# Shaping a nanobody against a Chloroflexota monooxygenase

How can a binder grip a surface crowded with glutamate and lysine? Such side chains are flexible and well hydrated, so covering them costs interactions with water that the binder must repay. The target here, an antibiotic biosynthesis monooxygenase from Chloroflexota (possibly one domain of it), presents them on a helical surface that leads through a loop into a strand.

Target sequence: MAVKVIMERTVSSDNQGELAELLKELRARAIRQPGYVSGETLFSVDRPGAHLVISTWESLRDWKNWEKSPERTELVGKVEALLSEPSKVTVFATTPRAIAEGV

Starting nanobody: EVQLVESGGGLVQPGGSLRLSCAASGSISNVFIMAWYRQAPGKGRELVAGITGSGLTLYADSVKGRFTISRDNAKNTLYLQMNSLRPEDTAVYYCAFIKYRPYSSTSERYWGQGTLVTVSS

The predicted pose of the binder on its target:
Amino acid sequence: MAVKVIMERTVSSDNQGELAELLKELRARAIRQPGYVSGETLFSVDRPGAHLVISTWESLRDWKNWEKSPERTELVGKVEALLSEPSKVTVFATTPRAIAEGV
Amino acid sequence: EVQLVESGGGLVQPGGSLRLSCAASGSISNVFIMAWYRQAPGKGRELVAGITGSGLTLYADSVKGRFTISRDNAKNTLYLQMNSLRPEDTAVYYCAFIKYRPYSSTSERYWGQGTLVTVSS
């Protein structure tokens, strides 16, 4: 049961280059994970430094396994330190059954 | 809940050194990065240095080679060694802990009250 993970981030102007490199590495590692389906990065036209990452995973468990992995948490720690405000992460299921079953 | 208390700030001459400390208490499990930020008058708060749970470090370009972040896990204390200080390093320095819960979709930031560093002759 697939899920979509929506990540909203806002980077300060001074950190955009360094953040871009970290996000590139995060994406490169995410696409190799069990259950990764697809990803898309969108940039705000109105708010400088704001962007949205939408990723699709085969299951909530696959997302949670990646989310908790040491590989991800080390890179995300660095990303979070460069943001002007904390990331907002929201997970949506594609069916109500996926929600009821949880992880 | 994490409580952070910074110390070690003060007045120092250009070229001098200071060591900042940040004592952490409370629930410190699941901290995935600890960092120092600074805020000069009239400016935004900026990252100075960070250190991850595994010990990987991150430095602002303006402080590379002069500042060293470290931690003492036994004392739950974060340090910033500041060498070759310059007048532009004058700011209030804040300790921050960013907790990440691998089983949750949230992160939380905890801040100390700040410690003033003044670099002037």

All structures and outcomes below come from computational prediction, not measurement. Numbering runs sequentially along each chain, without an antibody numbering scheme. Substitutions are always in the nanobody, and each mutant is built from, and compared with, the best design so far.

## 1. R109T

As a variant of the starting design, R109T is predicted to be a weaker binder. R109, in CDR3, hydrogen-bonds to the backbone of target E80 and L83 and rests against E85 and P86. The mutant has no reliable modelled pose. Threonine probably lacks the reach and hydrogen-bond donors to engage the carbonyls where the helix ends.

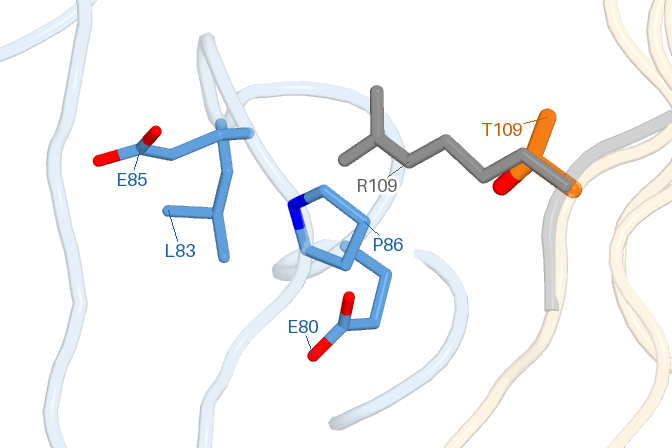
R109T, laid onto the earlier design's pose, with the old side chain gray, the new one orange, and target E80, L83, E85 and P86 blue. Here and below, any dashes link polar atoms that lie close in one sampled model; the text goes by what most predictions agree on, which may be fewer bonds.

## 2. L58I

For predicted binding, L58I is detrimental. L58, in CDR2, lies against target K78 and L82. Isoleucine is similarly hydrophobic but branches nearer the backbone. The mutant cannot be placed confidently, so its contacts offer no explanation.

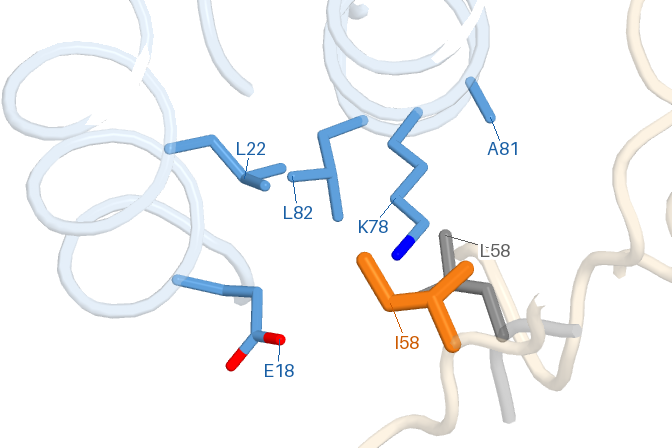
L58I beside target E18, L22, K78, A81 and L82.

## 3. Y100S

The prediction for Y100S is probably a worse binder. The CDR3 tyrosine leans on target E67, whereas the mutant's placement is uncertain. Serine may be too short to span the gap.

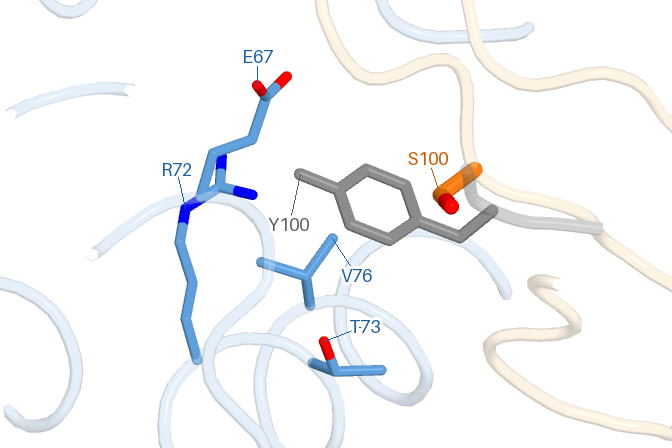
Y100S with target E67, R72, T73 and V76.

## 4. I33A

When I33A is introduced, modelled binding is weakened. I33, in CDR1, covers target G77 and A81, small residues that leave room for a bulky partner on the helix. No dependable pose emerges with alanine, which plausibly leaves that space unfilled.

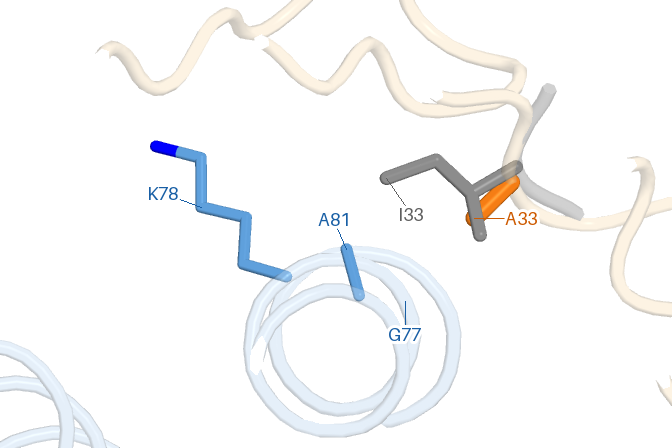
I33A near target G77, K78 and A81.

## 5. Y100R

The Y100R mutant is predicted to be a stronger binder. Where tyrosine only leans on target E67, arginine hydrogen-bonds to that residue's backbone and to T73. It seems to combine the reach that serine lacks with a positive charge suited to the nearby glutamate. Y100R is carried forward.

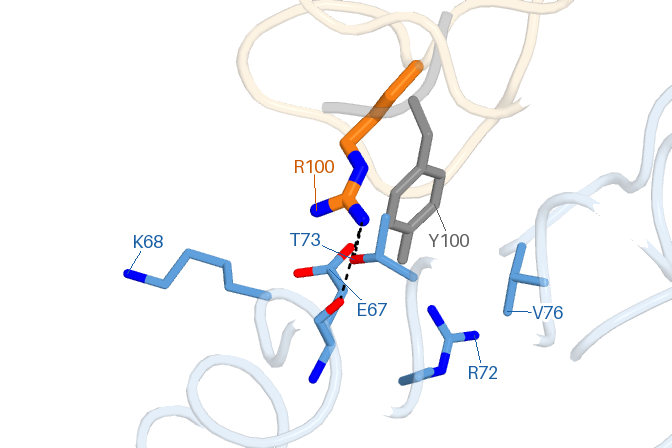
Y100R among target E67, K68, R72, T73 and V76.

## 6. S107T

In the model, S107T is detrimental to binding. S107, in CDR3, touches target E80 and hydrogen-bonds to it; threonine keeps the contact but loses the bond. Its extra methyl group may be awkward to accommodate here.

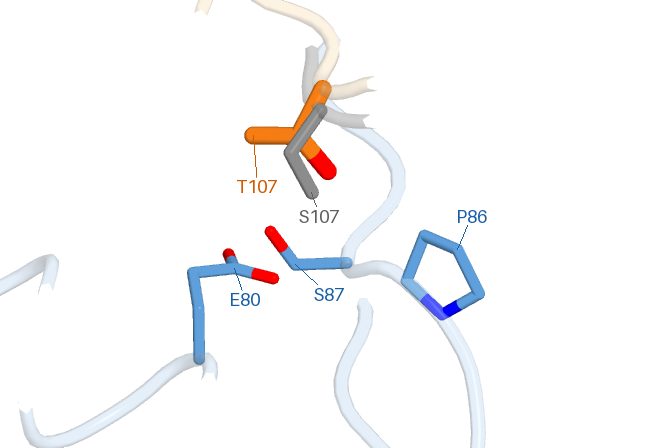
S107T alongside target E80, P86 and S87.

## 7. L58I

Made with R100 present, L58I is probably a neutral change by prediction. Isoleucine retains contact with target L82 and exchanges K78 for E18. Its effect apparently depends on the surrounding design, but it offers no advantage in either setting, and leucine stays.

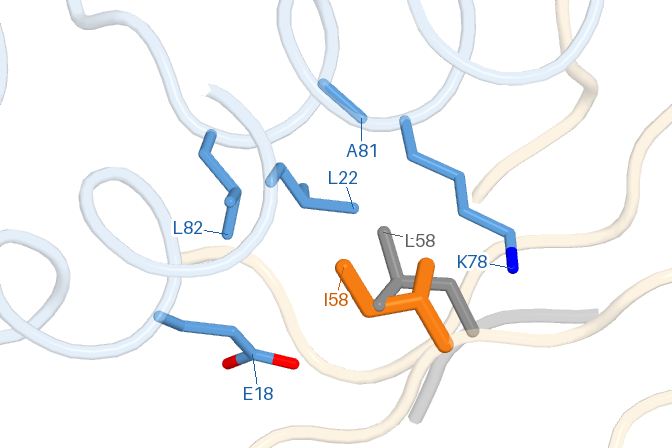
L58I with target E18, L22, K78, A81 and L82.

## 8. R109Q

When R109Q is introduced, predicted binding is greatly weakened. No trustworthy pose remains to replace arginine's hydrogen bonds to the backbone of target E80 and L83. Glutamine is longer than threonine and can donate hydrogen bonds, yet it too falls short. This suggests that arginine's full length and charged guanidinium group matter.

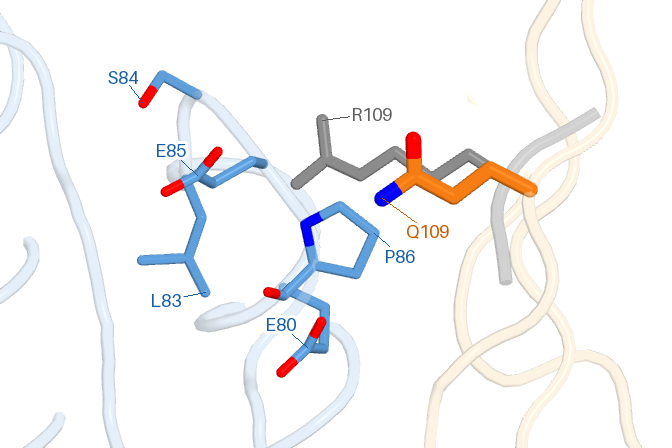
R109Q, laid onto the earlier design's pose, beside target E80 and the L83–P86 loop.

## 9. T106S

As a variant of the best design so far, T106S is expected to bind more strongly. The CDR3 threonine only grazes target S87 and V89, whereas serine meets K88 and hydrogen-bonds to the V89 backbone. Neighbouring S107 gains hydrogen bonds to the backbone of target S87, including a main-chain pairing, while nanobody I98 loses contact with target A81. Removing a methyl group may let CDR3 settle closer to the target strand. T106S is kept.

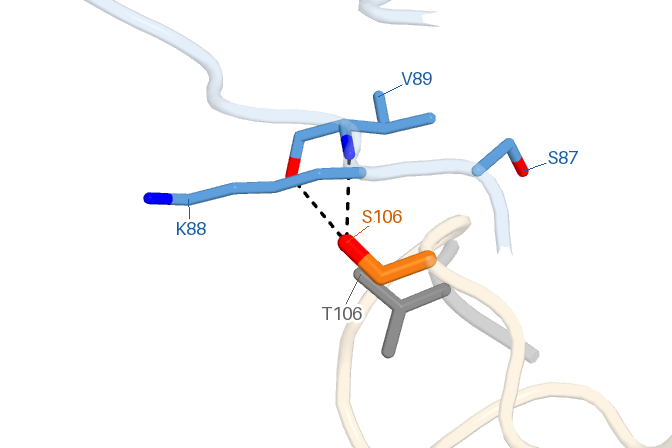
T106S next to target S87, K88 and V89.

## 10. F32I

For computed binding, F32I is neutral. In this design the CDR1 phenylalanine touches target V76, and isoleucine extends the contact to T73 and G77. Nanobody L47 and T52 gain contacts with target L82 and K78, respectively, but S107 loses its bonds to the target S87 backbone. Gains and losses may cancel, and F32 stays.

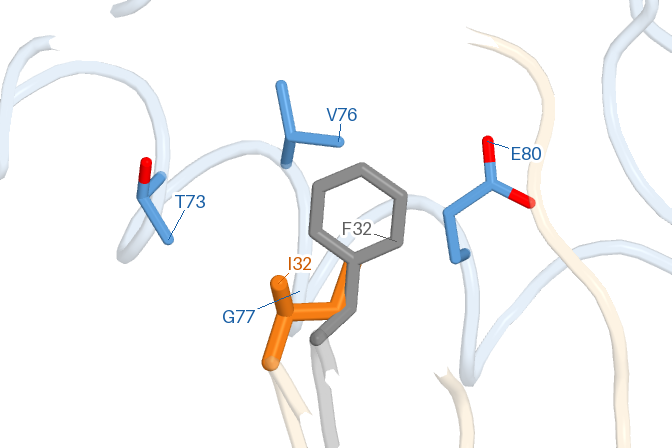
F32I with target T73, V76, G77 and E80.

## 11. I98F

The prediction for I98F is probably a far worse binder. I98, in CDR3, sits against target E80, and the mutant has no convincing pose. A rigid aromatic ring may be too large beside a residue that nanobody S107 and R109 also engage.

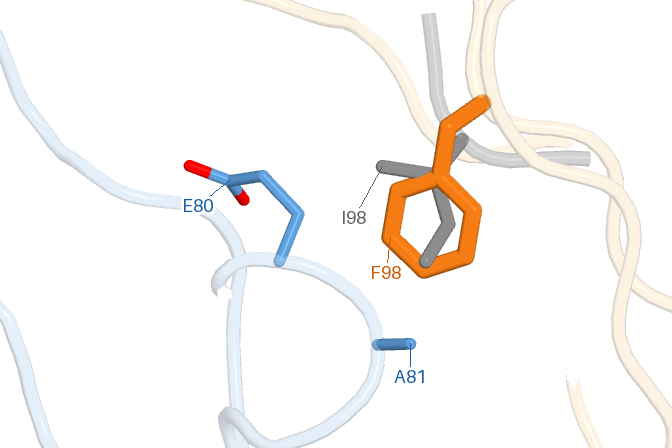
I98F near target E80 and A81.

## 12. S107R

When S107R is introduced, modelled binding is severely weakened. Serine hydrogen-bonds to target E80 and S87 and pairs with the S87 main chain; with arginine, the binder cannot be positioned reliably. Although a positive charge beside glutamate looks attractive, the space probably admits only a small side chain.

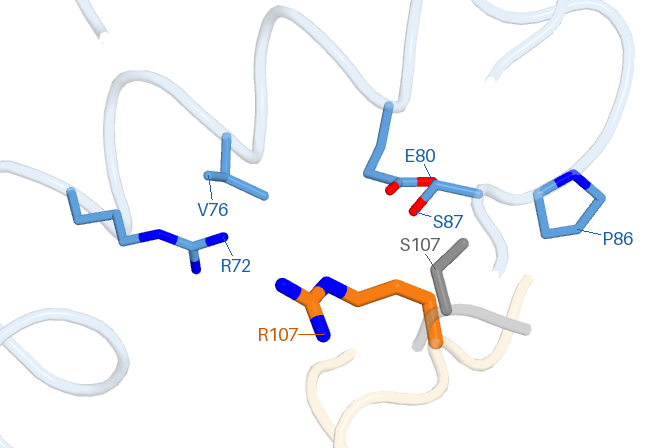
S107R among target R72, V76, E80, P86 and S87.

## 13. S105G

The S105G mutant is computed to be a stronger binder. S105, in CDR3, touches target E67 and V89 and hydrogen-bonds to E67. Glycine scarcely reaches either, but the backbone of nanobody Y103 gains a hydrogen bond to target K64. Shedding the serine side chain may let the loop sit more favorably, outweighing the lost contacts. S105G is carried forward.

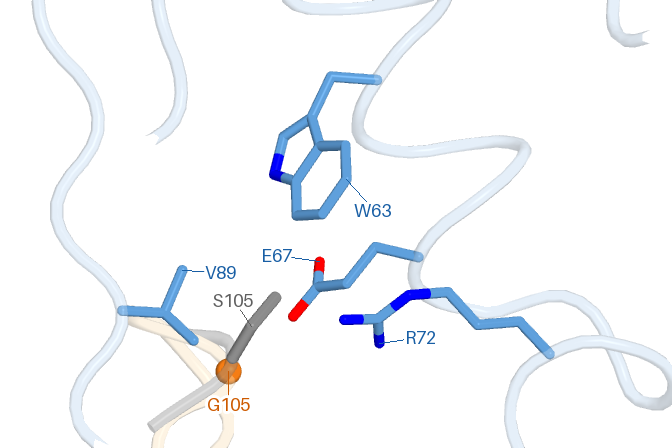
S105G with target W63, E67, R72 and V89.

## 14. S107T

With S106 and G105 now present, S107T is strongly detrimental to predicted binding. Threonine preserves serine's hydrogen bonds to target E80 and the S87 backbone. Elsewhere, nanobody L56 gains contact with target E74, and F32 loses contact with target E80. These small shifts do not explain so large a penalty, though it agrees with the other attempts to enlarge position 107.

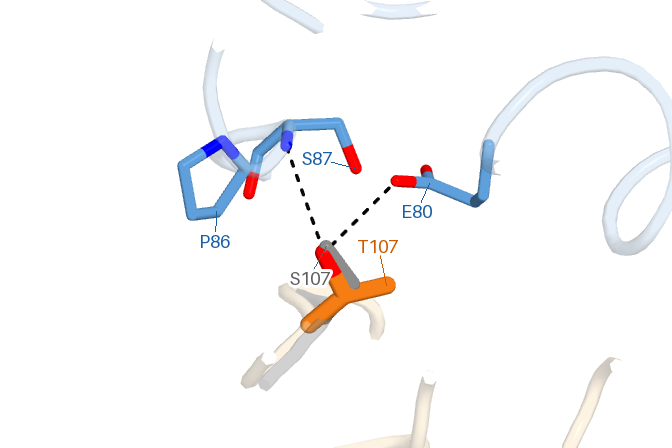
S107T beside target E80, P86 and S87.

## 15. G105A

The model rates G105A as probably a neutral change. Alanine restores fuller contact with target E67 and V89, but the bond from nanobody Y103 to target K64 disappears, as does the contact of F32 with target E80. Since alanine roughly matches glycine, the gain over serine may owe more to dropping the hydroxyl than to glycine's flexibility. G105 stays.

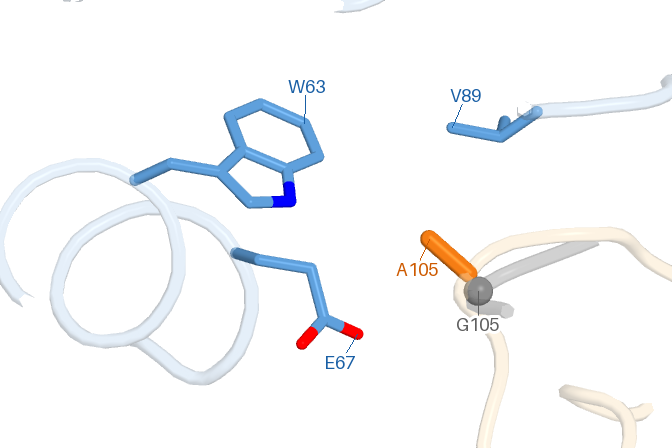
G105A near target W63, E67 and V89.

## 16. V31I

When V31I is introduced, predicted binding is essentially unchanged. Both side chains at this CDR1 position merely brush target T73, so the added carbon apparently finds nothing to cover. V31 is retained.

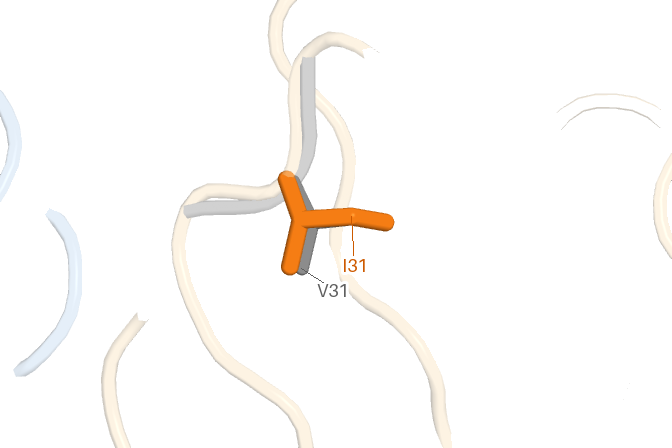
V31I, with no target residue close enough to be drawn.

## 17. F32I

In the G105 background, F32I is predicted to be a weaker binder. Phenylalanine here spans target T73, V76, G77 and E80, and isoleucine keeps all but E80. Nanobody R100 gains hydrogen bonds to target T73 and the E67 backbone, and L47 reaches target L82. However, Y103 loses its bond to target K64, and S107 loses one to the target S87 backbone. Both F32I mutants disturb that S87 connection, suggesting that the ring indirectly helps CDR3 stay seated.

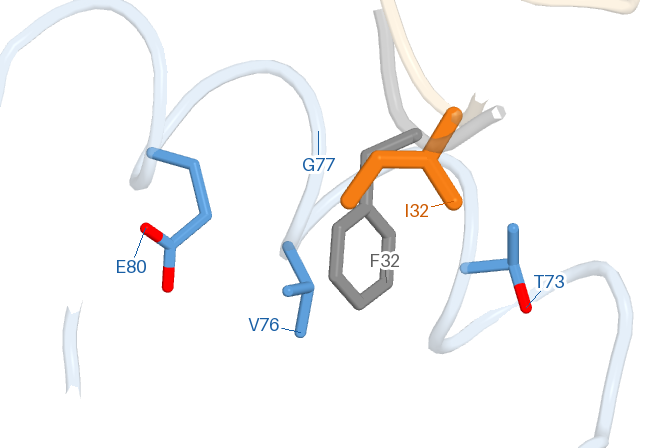
F32I alongside target T73, V76, G77 and E80.

## 18. L56S

For modelled binding, L56S is beneficial. The CDR2 leucine lies against target K78, while serine hydrogen-bonds to it. A small polar partner probably suits this lysine better than a hydrophobic one does. L56S is kept.

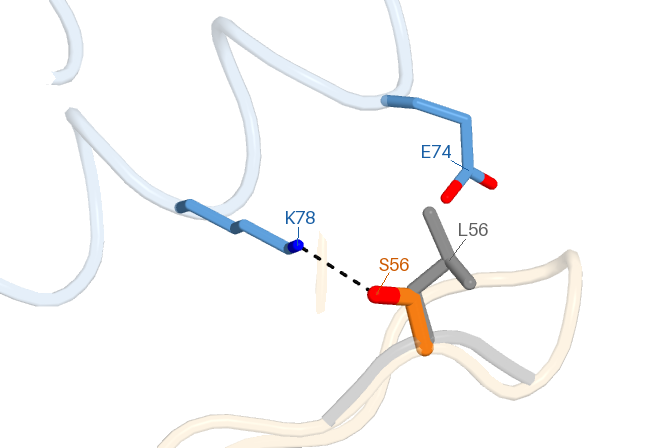
L56S with target E74 and K78.

## The resulting design

The best design overall combines L56S, Y100R, S105G and T106S. It is predicted to bind far better than the starting nanobody, with a confidently modelled interface in which R100 forms a salt bridge to target E67.

Final nanobody: EVQLVESGGGLVQPGGSLRLSCAASGSISNVFIMAWYRQAPGKGRELVAGITGSGSTLYADSVKGRFTISRDNAKNTLYLQMNSLRPEDTAVYYCAFIKRRPYSGSSERYWGQGTLVTVSS

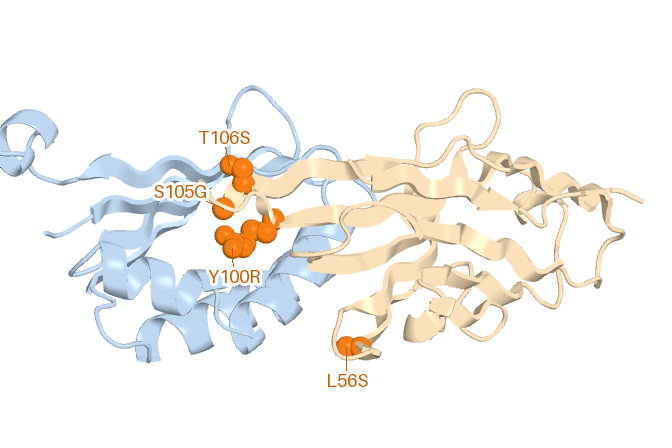
The final complex, with the target pale blue, the nanobody pale orange, and side chains that differ from the start as orange spheres.

## What this target wants from a binder

The predictions favor hydrophobic cover on the helix: phenylalanine at nanobody position 32 over target T73, V76 and G77, isoleucine at 33 over G77 and A81, leucine at 58 against K78 and L82, and isoleucine at 98 beside E80. Framework Y37 and L47 also engage target A81, and CDR2 T52 and S54 hydrogen-bond to target E74, although these nanobody positions are untested.

Around that core, the predictions favor arginine where reach is needed, at 109 for the backbone of target E80 and L83 and at 100 for E67. Closer approaches suit small residues: serine at 56 for target K78, serine at 106 and 107 along the target backbone at V89 and S87, and glycine or alanine at 105.

The models argue against replacing R109, shrinking position 33, putting serine at 100, enlarging 107 or placing an aromatic ring at 98. Isoleucine at 32 or 58 is at best neutral. Even beside a glutamate, a positive charge appears to help only where the side chain has room to fit.